User: The target is a YokE-like PH domain-containing protein from Bacillales.

Target sequence: MRNEQDALSLVRASLKEDEEVRQSLFGTVHLPFMSARRKRKGLLVATNQRLAFYTQQFGTETFEPYDYKEIDAVETRHHYAHGQQVVVQQDGQEQILSAIESANIFDCVNFIQQKI

Starting antibody Fv: VH: EVQLQESGPSLVKPSQTLSLTCSVTGDTDDDFSYSWIRKFPGNKLEYMGYISAKGRTFYHPSLKSRISITRDTSKNQHYLQLSSVTTEDTATYYCANFVLEYWGEGTLVTVSA VL: DIVLTQSPATLSVTPGDSVSLSCRASQSVDIKLHWYQQKSHESPRLLIKYASYSASGIPSRFSGSGSGTDFTLSINSVETEDFGMYFCQQSNALPYTFGGGTKLEIK

The predicted pose of the binder on its target:
């Protein structure tokens, strides 16, 4: 996927029928469960029901949903080399979106904070 | 767009319980977290606490023994109760969303004998 | 609790003047500092979120800057509708706290 609009079209197939996207951020998704930490362009989507990290690249697709009740915190973190990151604290783990291309970072974080 | 409106008595006697309702209107399916804030005479604002979408609460430590925030999601309402009030609780009370972006109109509550 | 100290307490200006309002935090709040306007008999209105980001529908004459402990709200060319109270608020730690306010009044 090349941009946020393409990614939003592709992620629809992984969402529930009555699930609606409320906020989304396009950037670099950190995938901590591969043989090494991997970084892929993708989405953080906040829906009316849950949060999800989504990537799709040349036949490899990941969709990692997290019910809002499973999320302990969401925050922004400023990295002097990489700019603003969104960090989601879940089950003792950090889920990270970095190199964010979307302008609505704080709107998205505020929305998620209202749901958890 | 979400709209909030406070309601309840404007006069409460000392030692009684102040009870306020926040009614949330607007065309949304989302279940949000909500805050209560009060403004004292002299323009001092105090964050009182919140109730999360899931019903978890936070209370300002100075109020923790006297405050209760509850909600009824089927009615899109949440409630503030403050027990054992004194004249020092005289303030304008606001409800707001969790991030304090949308505020109700506020309701003045006077605590007087 | 994080204490927010606003200065000056009162600013008397003529419409068309440009002004700066200060908010200082007792400890770092990163960029989690927000600015509100409150006119008489109205609810607080969010102007600036996260130190420098305008809320929806806010005129461009309002801008914010700062990080850590020192923050500034700037109003370029004050208009007659801008008179009222201005508050800063931090969301870095619970309980959230507000500054004591700056009153912007006509000279």
């Amino acid at each position: 996927m090349r941009n946020e609009q393409d990614a939003l079209s592709l992620v629809r197939a992984s969402l529930k029928e009555d699930e609606e996207v409320r906020q989304s951020l396009f950037g670099t998704v950190h995938l901590p469960f591969m043989s090494a930490r991997r970084k892929r362009k993708g989405l953080l989507v906040a829906t009316n029901q849950r949060l999800a990290f989504y990537t799709q690249q040349f036949g490899t697709e990941t969709f990692e949903p997290y019910d809002y009740k499973e999320i302990d915190a969401v925050e922004t973190r400023h990295h002097y080399a990489h700019g603003q990151q969104v960090v989601v604290q879940q089950d003792g783990q950090e889920q990270i979106l970095s190199a964010i291309e979307s302008a609505n970072i704080f709107d998205c974080v505020n929305f998620i904070q209202q749901k958890i | 767009e979400v709209q909030l409106q406070e309601s309840g008595p404007s006069l409460v006697k000392p030692s009684q319980t102040l009870s306020l309702t926040c009614s949330v209107t607007g065309d949304t399916d989302d279940d949000f977290s909500y805050s209560w804030i009060r403004k004292f005479p002299g323009n001092k604002l105090e964050y009182m606490g919140y109730i999360s979408a899931k019903g978890r609460t936070f209370y300002h430590p100075s109020l923790k023994s006297r405050i209760s925030i509850t909600r009824d999601t089927s009615k899109n309402q949440h409630y503030l109760q403050l027990s054992s009030v004194t004249t020092e609780d005289t303030a304008t009370y606001y409800c707001a969303n969790f991030v304090l972006e949308y505020w109700g109109e506020g309701t003045l509550v006077t605590v007087s004998a | 609790d994080i204490v927010l100290t606003q200065s000056p307490a009162t600013l008397s200006v003529t419409p068309g003047d440009s002004v700066s309002l200060s908010c200082r935090a007792s400890q770092s709040v990163d960029i989690k500092l927000h600015w509100y306007q409150q006119k008489s008999h109205e609810s607080p209105r969010l102007l600036i979120k996260y130190a420098s980001y305008s809320a929806s529908g806010i005129p461009s004459r309002f801008s914010g800057s700062g990080s850590g402990t020192d923050f500034t709200l700037s109003i370029n060319s004050v208009e007659t509708e801008d008179f009222g109270m201005y508050f800063c608020q931090q969301s870095n730690a619970l309980p959230y706290t507000f500054g004591g306010g700056t009153k912007l009044e006509i000279k």

Model: All structures and binding effects here come from computed models of the complex, not from measurements.

User: With sequential numbering, H: and L: for the heavy and light chains, and no prefix for the target, take H:aspartate 29 to tryptophan in CDR-H1 and H:lysine 54 to arginine in CDR-H2. How does this design stack up against the starting baseline?

Model: Behind it in predicted binding. H:Asp29 sits near the like-charged Glu20, while H:Lys54 rests against Lys69 and hydrogen-bonds to its backbone. The variant has no reliable placement on the target, and neither swap can be singled out.

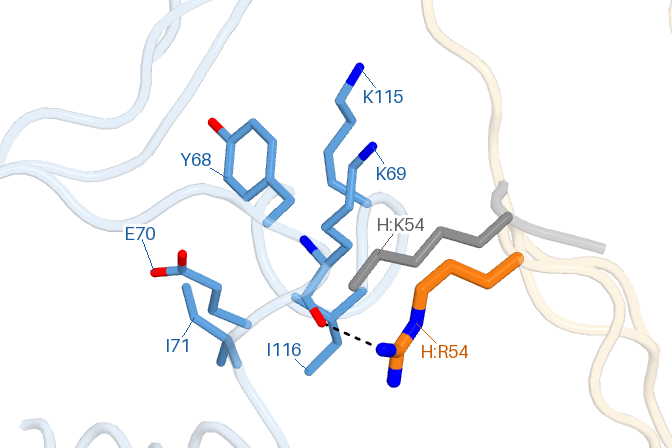
H:lysine 54 to arginine near target Lys69 and Ile71, with the old side chain gray, the new one orange and target residues blue. These views use one predicted model apiece and draw its polar contacts as dashes; the text counts only contacts that most of the models share.

User: Does H:aspartate 31 to valine, in CDR-H1, favour or disfavour binding?

Model: It favours predicted binding and joins the baseline. H:Asp31 makes a backbone hydrogen bond to Lys115, whereas valine only grazes Gln114. The benefit seems indirect: H:Asp29 takes over the bond to Lys115, H:Phe32 trades packing on Gln114 for a backbone-to-backbone bond, and L:Lys32 gains a salt bridge with Glu75.

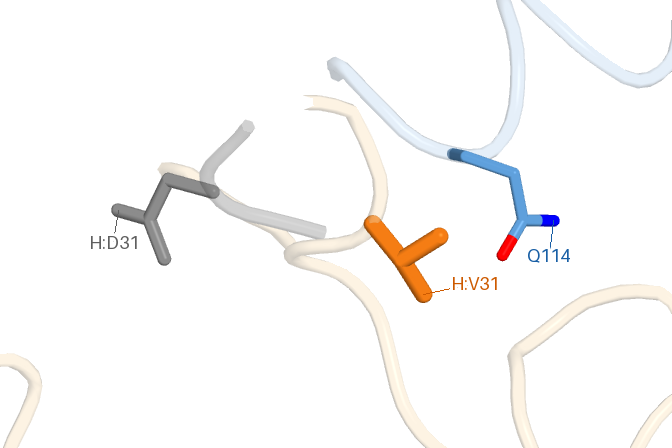
H:aspartate 31 to valine beside target Gln114, with the old binder laid onto the new pose.

User: Which binds more tightly, the baseline or a design with L:aspartate 30 to asparagine in CDR-L1 and L:tyrosine 50 to proline in CDR-L2?

Model: The baseline is predicted to, by far. L:Asp30 only brushes His78, but L:Tyr50 lies against Phe106 and hydrogen-bonds to Asn110. Proline offers neither an aromatic ring nor a hydroxyl, which may be why no dependable complex emerges, though the other swap could contribute.

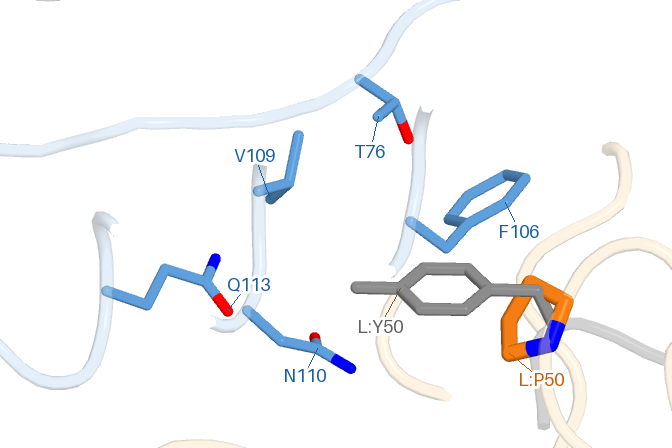
L:tyrosine 50 to proline near target Phe106 and Asn110.

User: How does H:aspartate 30 to glutamate, in CDR-H1, stack up?

Model: Far behind in predicted binding. Both acids form salt bridges with Arg22 and Lys115, but glutamate loses aspartate's packing against Phe111 and Lys115. Charge alone seems insufficient here, and the extra methylene probably spoils a close fit.

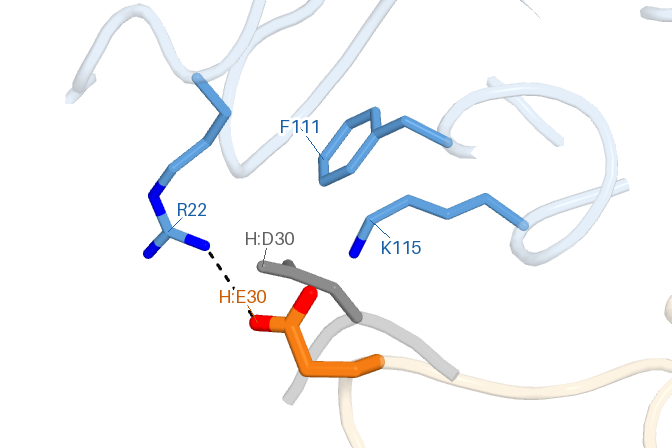
H:aspartate 30 to glutamate among target Arg22, Phe111 and Lys115.

User: Comment on H:valine 99 to glutamine in CDR-H3 with L:tyrosine 53 to lysine in CDR-L2.

Model: The pair strongly disfavours predicted binding. H:Val99 nestles against Asn110 and Gln114, and L:Tyr53 against Phe106, all on the target's C-terminal helix. Both replacements are flexible and polar, and the model cannot place the variant with confidence, leaving their separate effects unclear.

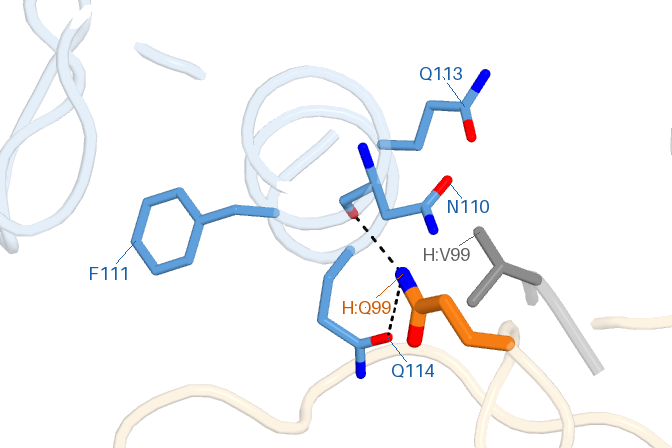
H:valine 99 to glutamine near target Asn110, Gln113 and Gln114.

User: Compare the baseline with H:serine 33 to tryptophan in CDR-H1 plus L:tyrosine 53 to valine. Which binds more tightly?

Model: The baseline, by a wide predicted margin. H:Ser33 tucks against Gln114 and hydrogen-bonds to its backbone, so tryptophan may crowd that spot. Valine also removes the ring touching Phe106. Without a trustworthy pose, either could be responsible.

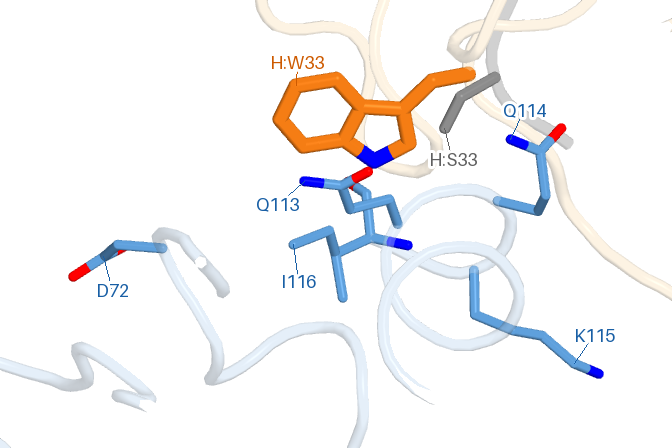
H:serine 33 to tryptophan near target Gln114 and Ile116, with the variant laid onto the earlier pose.

User: Where does H:arginine 56 to lysine in CDR-H2, with L:tyrosine 53 to serine, stand against the baseline?

Model: Ahead in predicted binding, so both swaps carry forward. Arginine's faint contact with Asp72 disappears, and serine only skims Phe106. H:Asp30 also stops packing on Lys115, and L:Lys32 loses a bond to the Thr76 backbone. These losses don't explain the gain, but the L:Tyr53 ring appears dispensable.

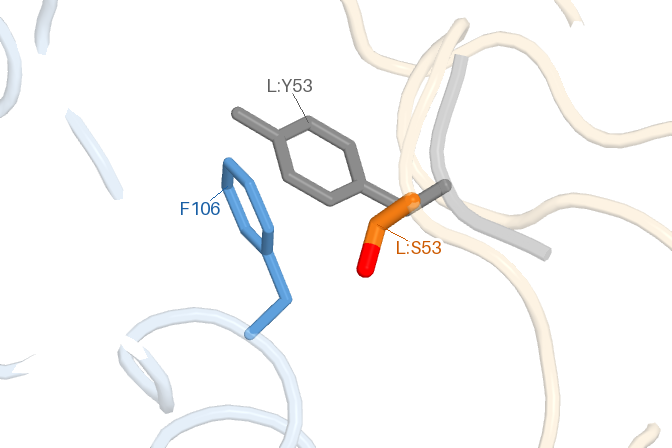
L:tyrosine 53 to serine beside target Phe106.

User: Does H:aspartate 30 to glutamate with H:serine 33 to aspartate help or hurt binding?

Model: It is predicted to hurt badly, with no settled pose. In this baseline, H:Asp30 bridges Arg22 and Lys115 and rests on Phe111, while H:Ser33 lightly touches Gln113, Gln114 and Ile116. The glutamate swap is already costly alone, so this says little about aspartate at H:33.

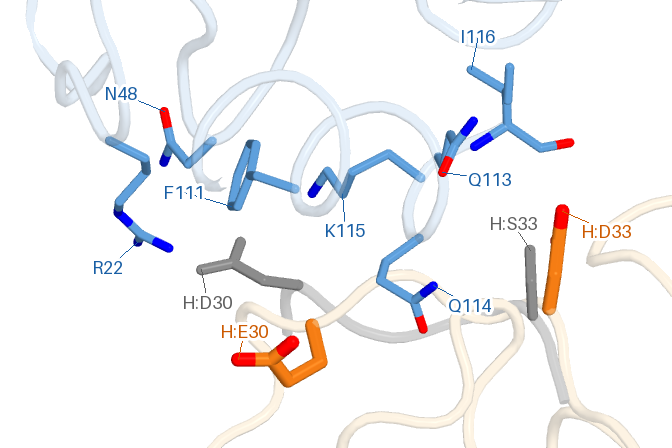
H:aspartate 30 to glutamate and H:serine 33 to aspartate near target Arg22, Phe111 and Gln114, with the variant laid onto the earlier pose.

User: Which is tighter, the baseline or L:aspartate 30 to glutamate with L:lysine 32 to leucine, both in CDR-L1?

Model: The baseline is expected to be much tighter. L:Asp30 hardly reaches His78, but L:Lys32 pairs with Glu75, which uncharged leucine cannot do. That is a plausible cause, although the swaps come together and the variant's placement is uncertain.

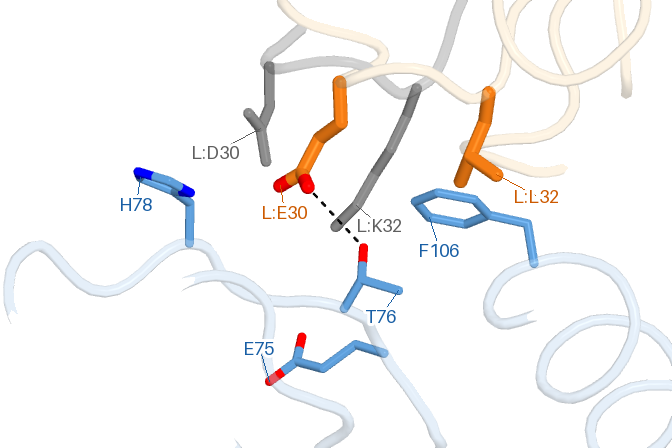
L:lysine 32 to leucine and L:aspartate 30 to glutamate near target Glu75 and His78.

User: How does L:tyrosine 96 to phenylalanine, in CDR-L3, measure up?

Model: Far behind in predicted binding, with no convincing pose. L:Tyr96 has no consistent contact with the target, so the interface offers no explanation. Its hydroxyl might support the antibody's own loops, but that is conjecture.

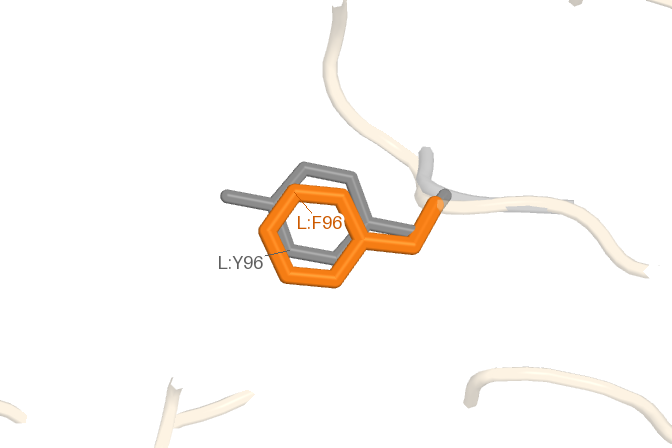
L:tyrosine 96 to phenylalanine, with the variant laid onto the earlier pose and no target residue close enough to draw.

User: Comment on H:phenylalanine 32 to glutamate in CDR-H1 with L:isoleucine 31 to valine in CDR-L1.

Model: Together they favour predicted binding and enter the baseline. H:Glu32 keeps phenylalanine's backbone bond with Gln114 and its packing on Lys115, and adds a salt bridge to Lys115 as H:Asp30 loses its own. H:Ser33 gains packing and a hydrogen bond at Gln114, and H:Ala53 settles against Lys115. L:Val31 touches Phe106 just as isoleucine does. An acid suits the neighbouring lysine, but neither swap is tested alone.

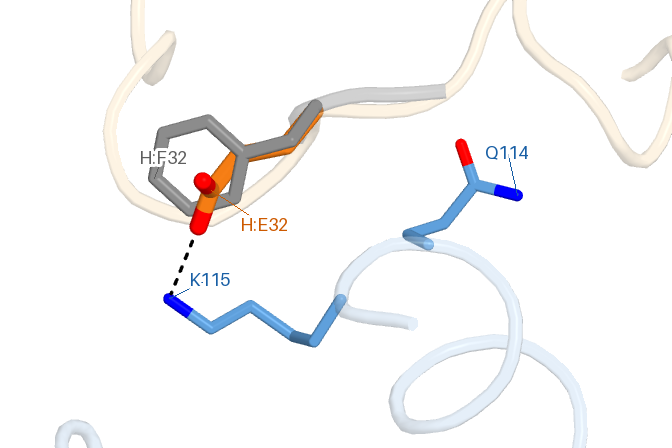
H:phenylalanine 32 to glutamate beside target Gln114 and Lys115.

User: Does the baseline or H:alanine 53 to asparagine, in CDR-H2, bind more tightly?

Model: The baseline, according to the predictions. Alanine fits against both Lys115 and Ile116. Asparagine keeps the Ile116 contact but exchanges packing on Lys115 for a hydrogen bond to its backbone, while L:Tyr50 gains packing on Asn110. A small nonpolar group seems to suit the helix end better.

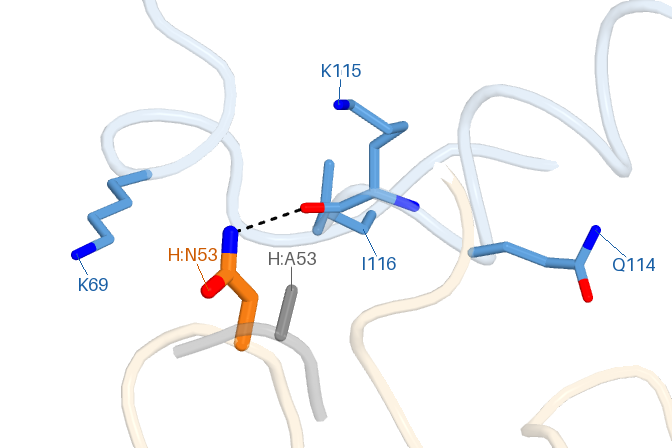
H:alanine 53 to asparagine near target Lys115 and Ile116.

User: How does H:serine 52 to alanine in CDR-H2, with H:valine 99 to isoleucine, stack up?

Model: Behind in predicted binding. The swapped positions keep their contacts: H:52 grazes Ile116, and H:99 sits against Asn110 and Gln114. However, H:Lys54 loses its bond to the Lys69 backbone, suggesting a small shift that either swap could cause.

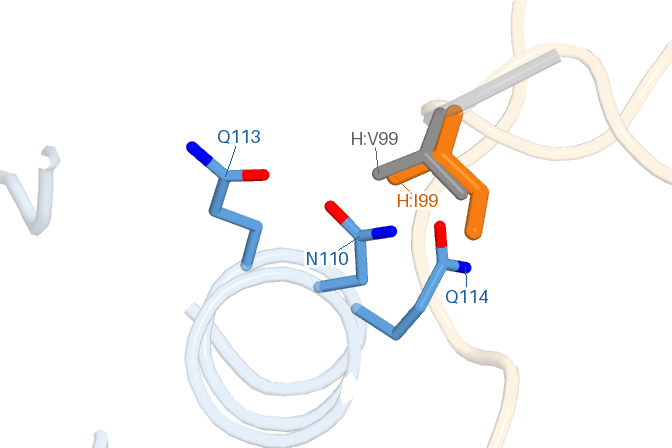
H:valine 99 to isoleucine near target Asn110 and Gln114.

User: Is binding favoured or disfavoured by H:lysine 54 to asparagine with H:phenylalanine 98 to leucine in CDR-H3?

Model: Disfavoured, in the model. Lysine hydrogen-bonds to the backbones of Lys69 and Ile71. The shorter asparagine still touches Lys69 but bonds to the Ile116 backbone instead, as H:Ser52 now does too. Leucine retains the Gln113 contact, and L:Tyr50 adds packing on Asn110. Losing lysine's reach may be the cost, though leucine could share it.

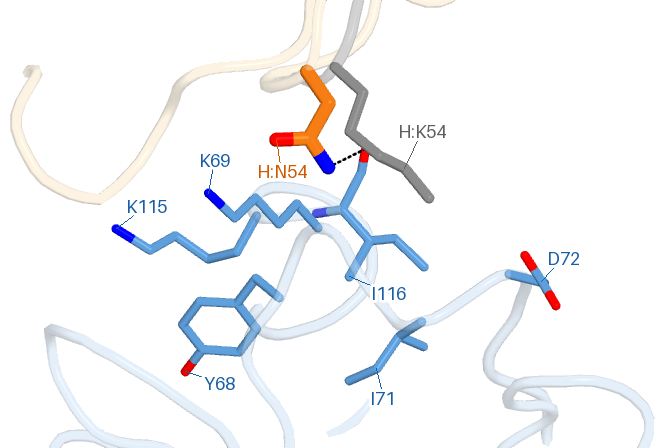
H:lysine 54 to asparagine among target Lys69, Ile71 and Ile116.

User: Which binds more tightly, the baseline or H:valine 99 to glutamine alone?

Model: The baseline is predicted to be far tighter. Glutamine keeps valine's packing on Asn110 and Gln114 and adds hydrogen bonds to Gln113, Gln114 and the Asn110 backbone. Yet H:Ser33 loses its backbone pairing with Gln114, and H:Asn97 loses its hydrogen bond to that residue. The longer side chain seems to disrupt a network worth more than its new bonds.

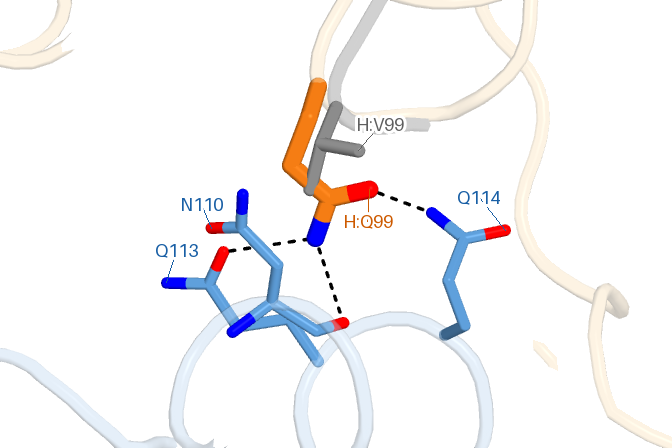
H:valine 99 to glutamine beside target Asn110, Gln113 and Gln114.

User: Where does H:serine 33 to asparagine stand?

Model: Roughly level in predicted binding, and the baseline keeps serine. Serine lies against Gln114 and bonds to its backbone. Asparagine retains a backbone bond to Gln114 and reaches the backbones of Gln113 and Ile116. H:Val99 gains a bond to Gln114 and L:Tyr50 packs against Asn110, but H:Ala53 loses its packing on Lys115 and Ile116. The changes appear to cancel.

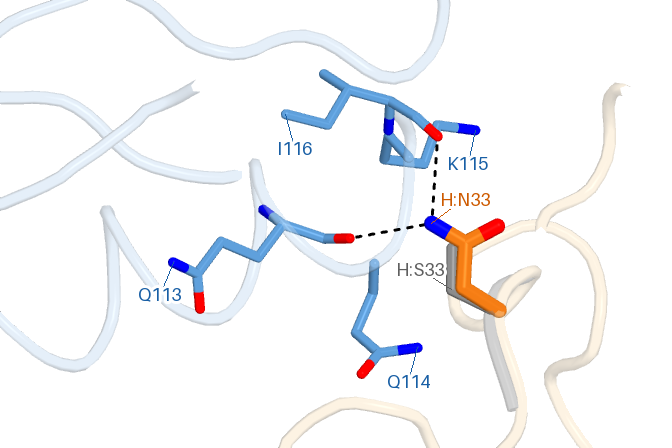
H:serine 33 to asparagine near target Gln113, Gln114 and Ile116.

User: Comment on H:aspartate 30 to glutamine with H:lysine 54 to methionine.

Model: They strongly disfavour predicted binding, and the antibody docks differently. H:Gln30 has no stable contact, whereas aspartate pairs with Arg22 and rests on Phe111. H:Met54 lands by Pro32 and Glu64, giving up lysine's bonds to Lys69 and Ile71. Removing both charged groups probably releases anchors that hold the original orientation.

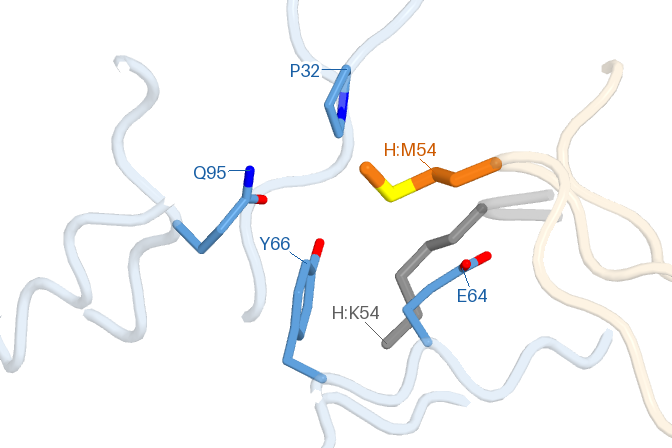
H:lysine 54 to methionine near target Pro32 and Glu64, with the old binder laid onto the new pose.

User: Compare the baseline with L:lysine 32 to asparagine plus L:tyrosine 50 to methionine. Which is tighter?

Model: The baseline, by a large predicted margin. Asparagine cannot form the salt bridge with Glu75, and methionine lacks the ring that meets Phe106 and the hydroxyl available to Asn110. No credible pose results, and the two effects cannot be separated.

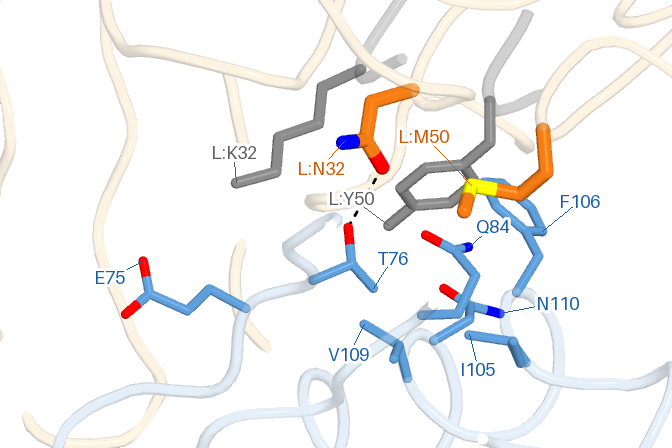
L:tyrosine 50 to methionine and L:lysine 32 to asparagine near target Glu75, Phe106 and Asn110.

User: Which design is best overall?

Model: The one carrying H:Val31, H:Glu32, H:Lys56, L:Val31 and L:Ser53. Its predicted binding is far better than the start's, though the modelled interface is only moderately certain.

Its sequence: VH: EVQLQESGPSLVKPSQTLSLTCSVTGDTDDVESYSWIRKFPGNKLEYMGYISAKGKTFYHPSLKSRISITRDTSKNQHYLQLSSVTTEDTATYYCANFVLEYWGEGTLVTVSA VL: DIVLTQSPATLSVTPGDSVSLSCRASQSVDVKLHWYQQKSHESPRLLIKYASSSASGIPSRFSGSGSGTDFTLSINSVETEDFGMYFCQQSNALPYTFGGGTKLEIK

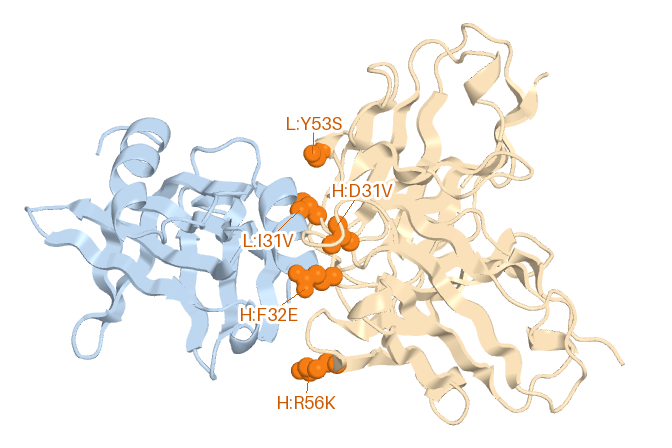
The whole final complex, with the target pale blue, the binder pale orange and side chains that differ from the start as orange spheres.

User: What does this target want from a binder?

Model: The predictions favour a close fit along its C-terminal helix. Gln114 is central, hydrogen-bonded by H:Glu32, H:Ser33 and H:Asn97. Compact side chains suit the surroundings: valine at H:99, alanine at H:53, and serine or asparagine at H:33. Further along, H:Phe98 meets Gln113, while L:Tyr50 and L:Val31 cover Phe106, with the tyrosine also bonding to Asn110.

Around that core, the models favour matched charges: a short acid at H:30 for Arg22, glutamate at H:32 for Lys115, and lysines at L:32 and L:49 for Glu75 and Asp107. H:Lys54 supplies the reach to the Lys69 and Ile71 backbones. Support for several of these choices rests only on modelled contacts or paired swaps.

The predictions argue against lengthening H:Asp30, removing those charges, replacing L:Tyr50, or adding hydrogen bonds at the expense of snug packing and the Gln114 network. They also favour keeping L:Tyr96, even though it makes no steady contact with the target.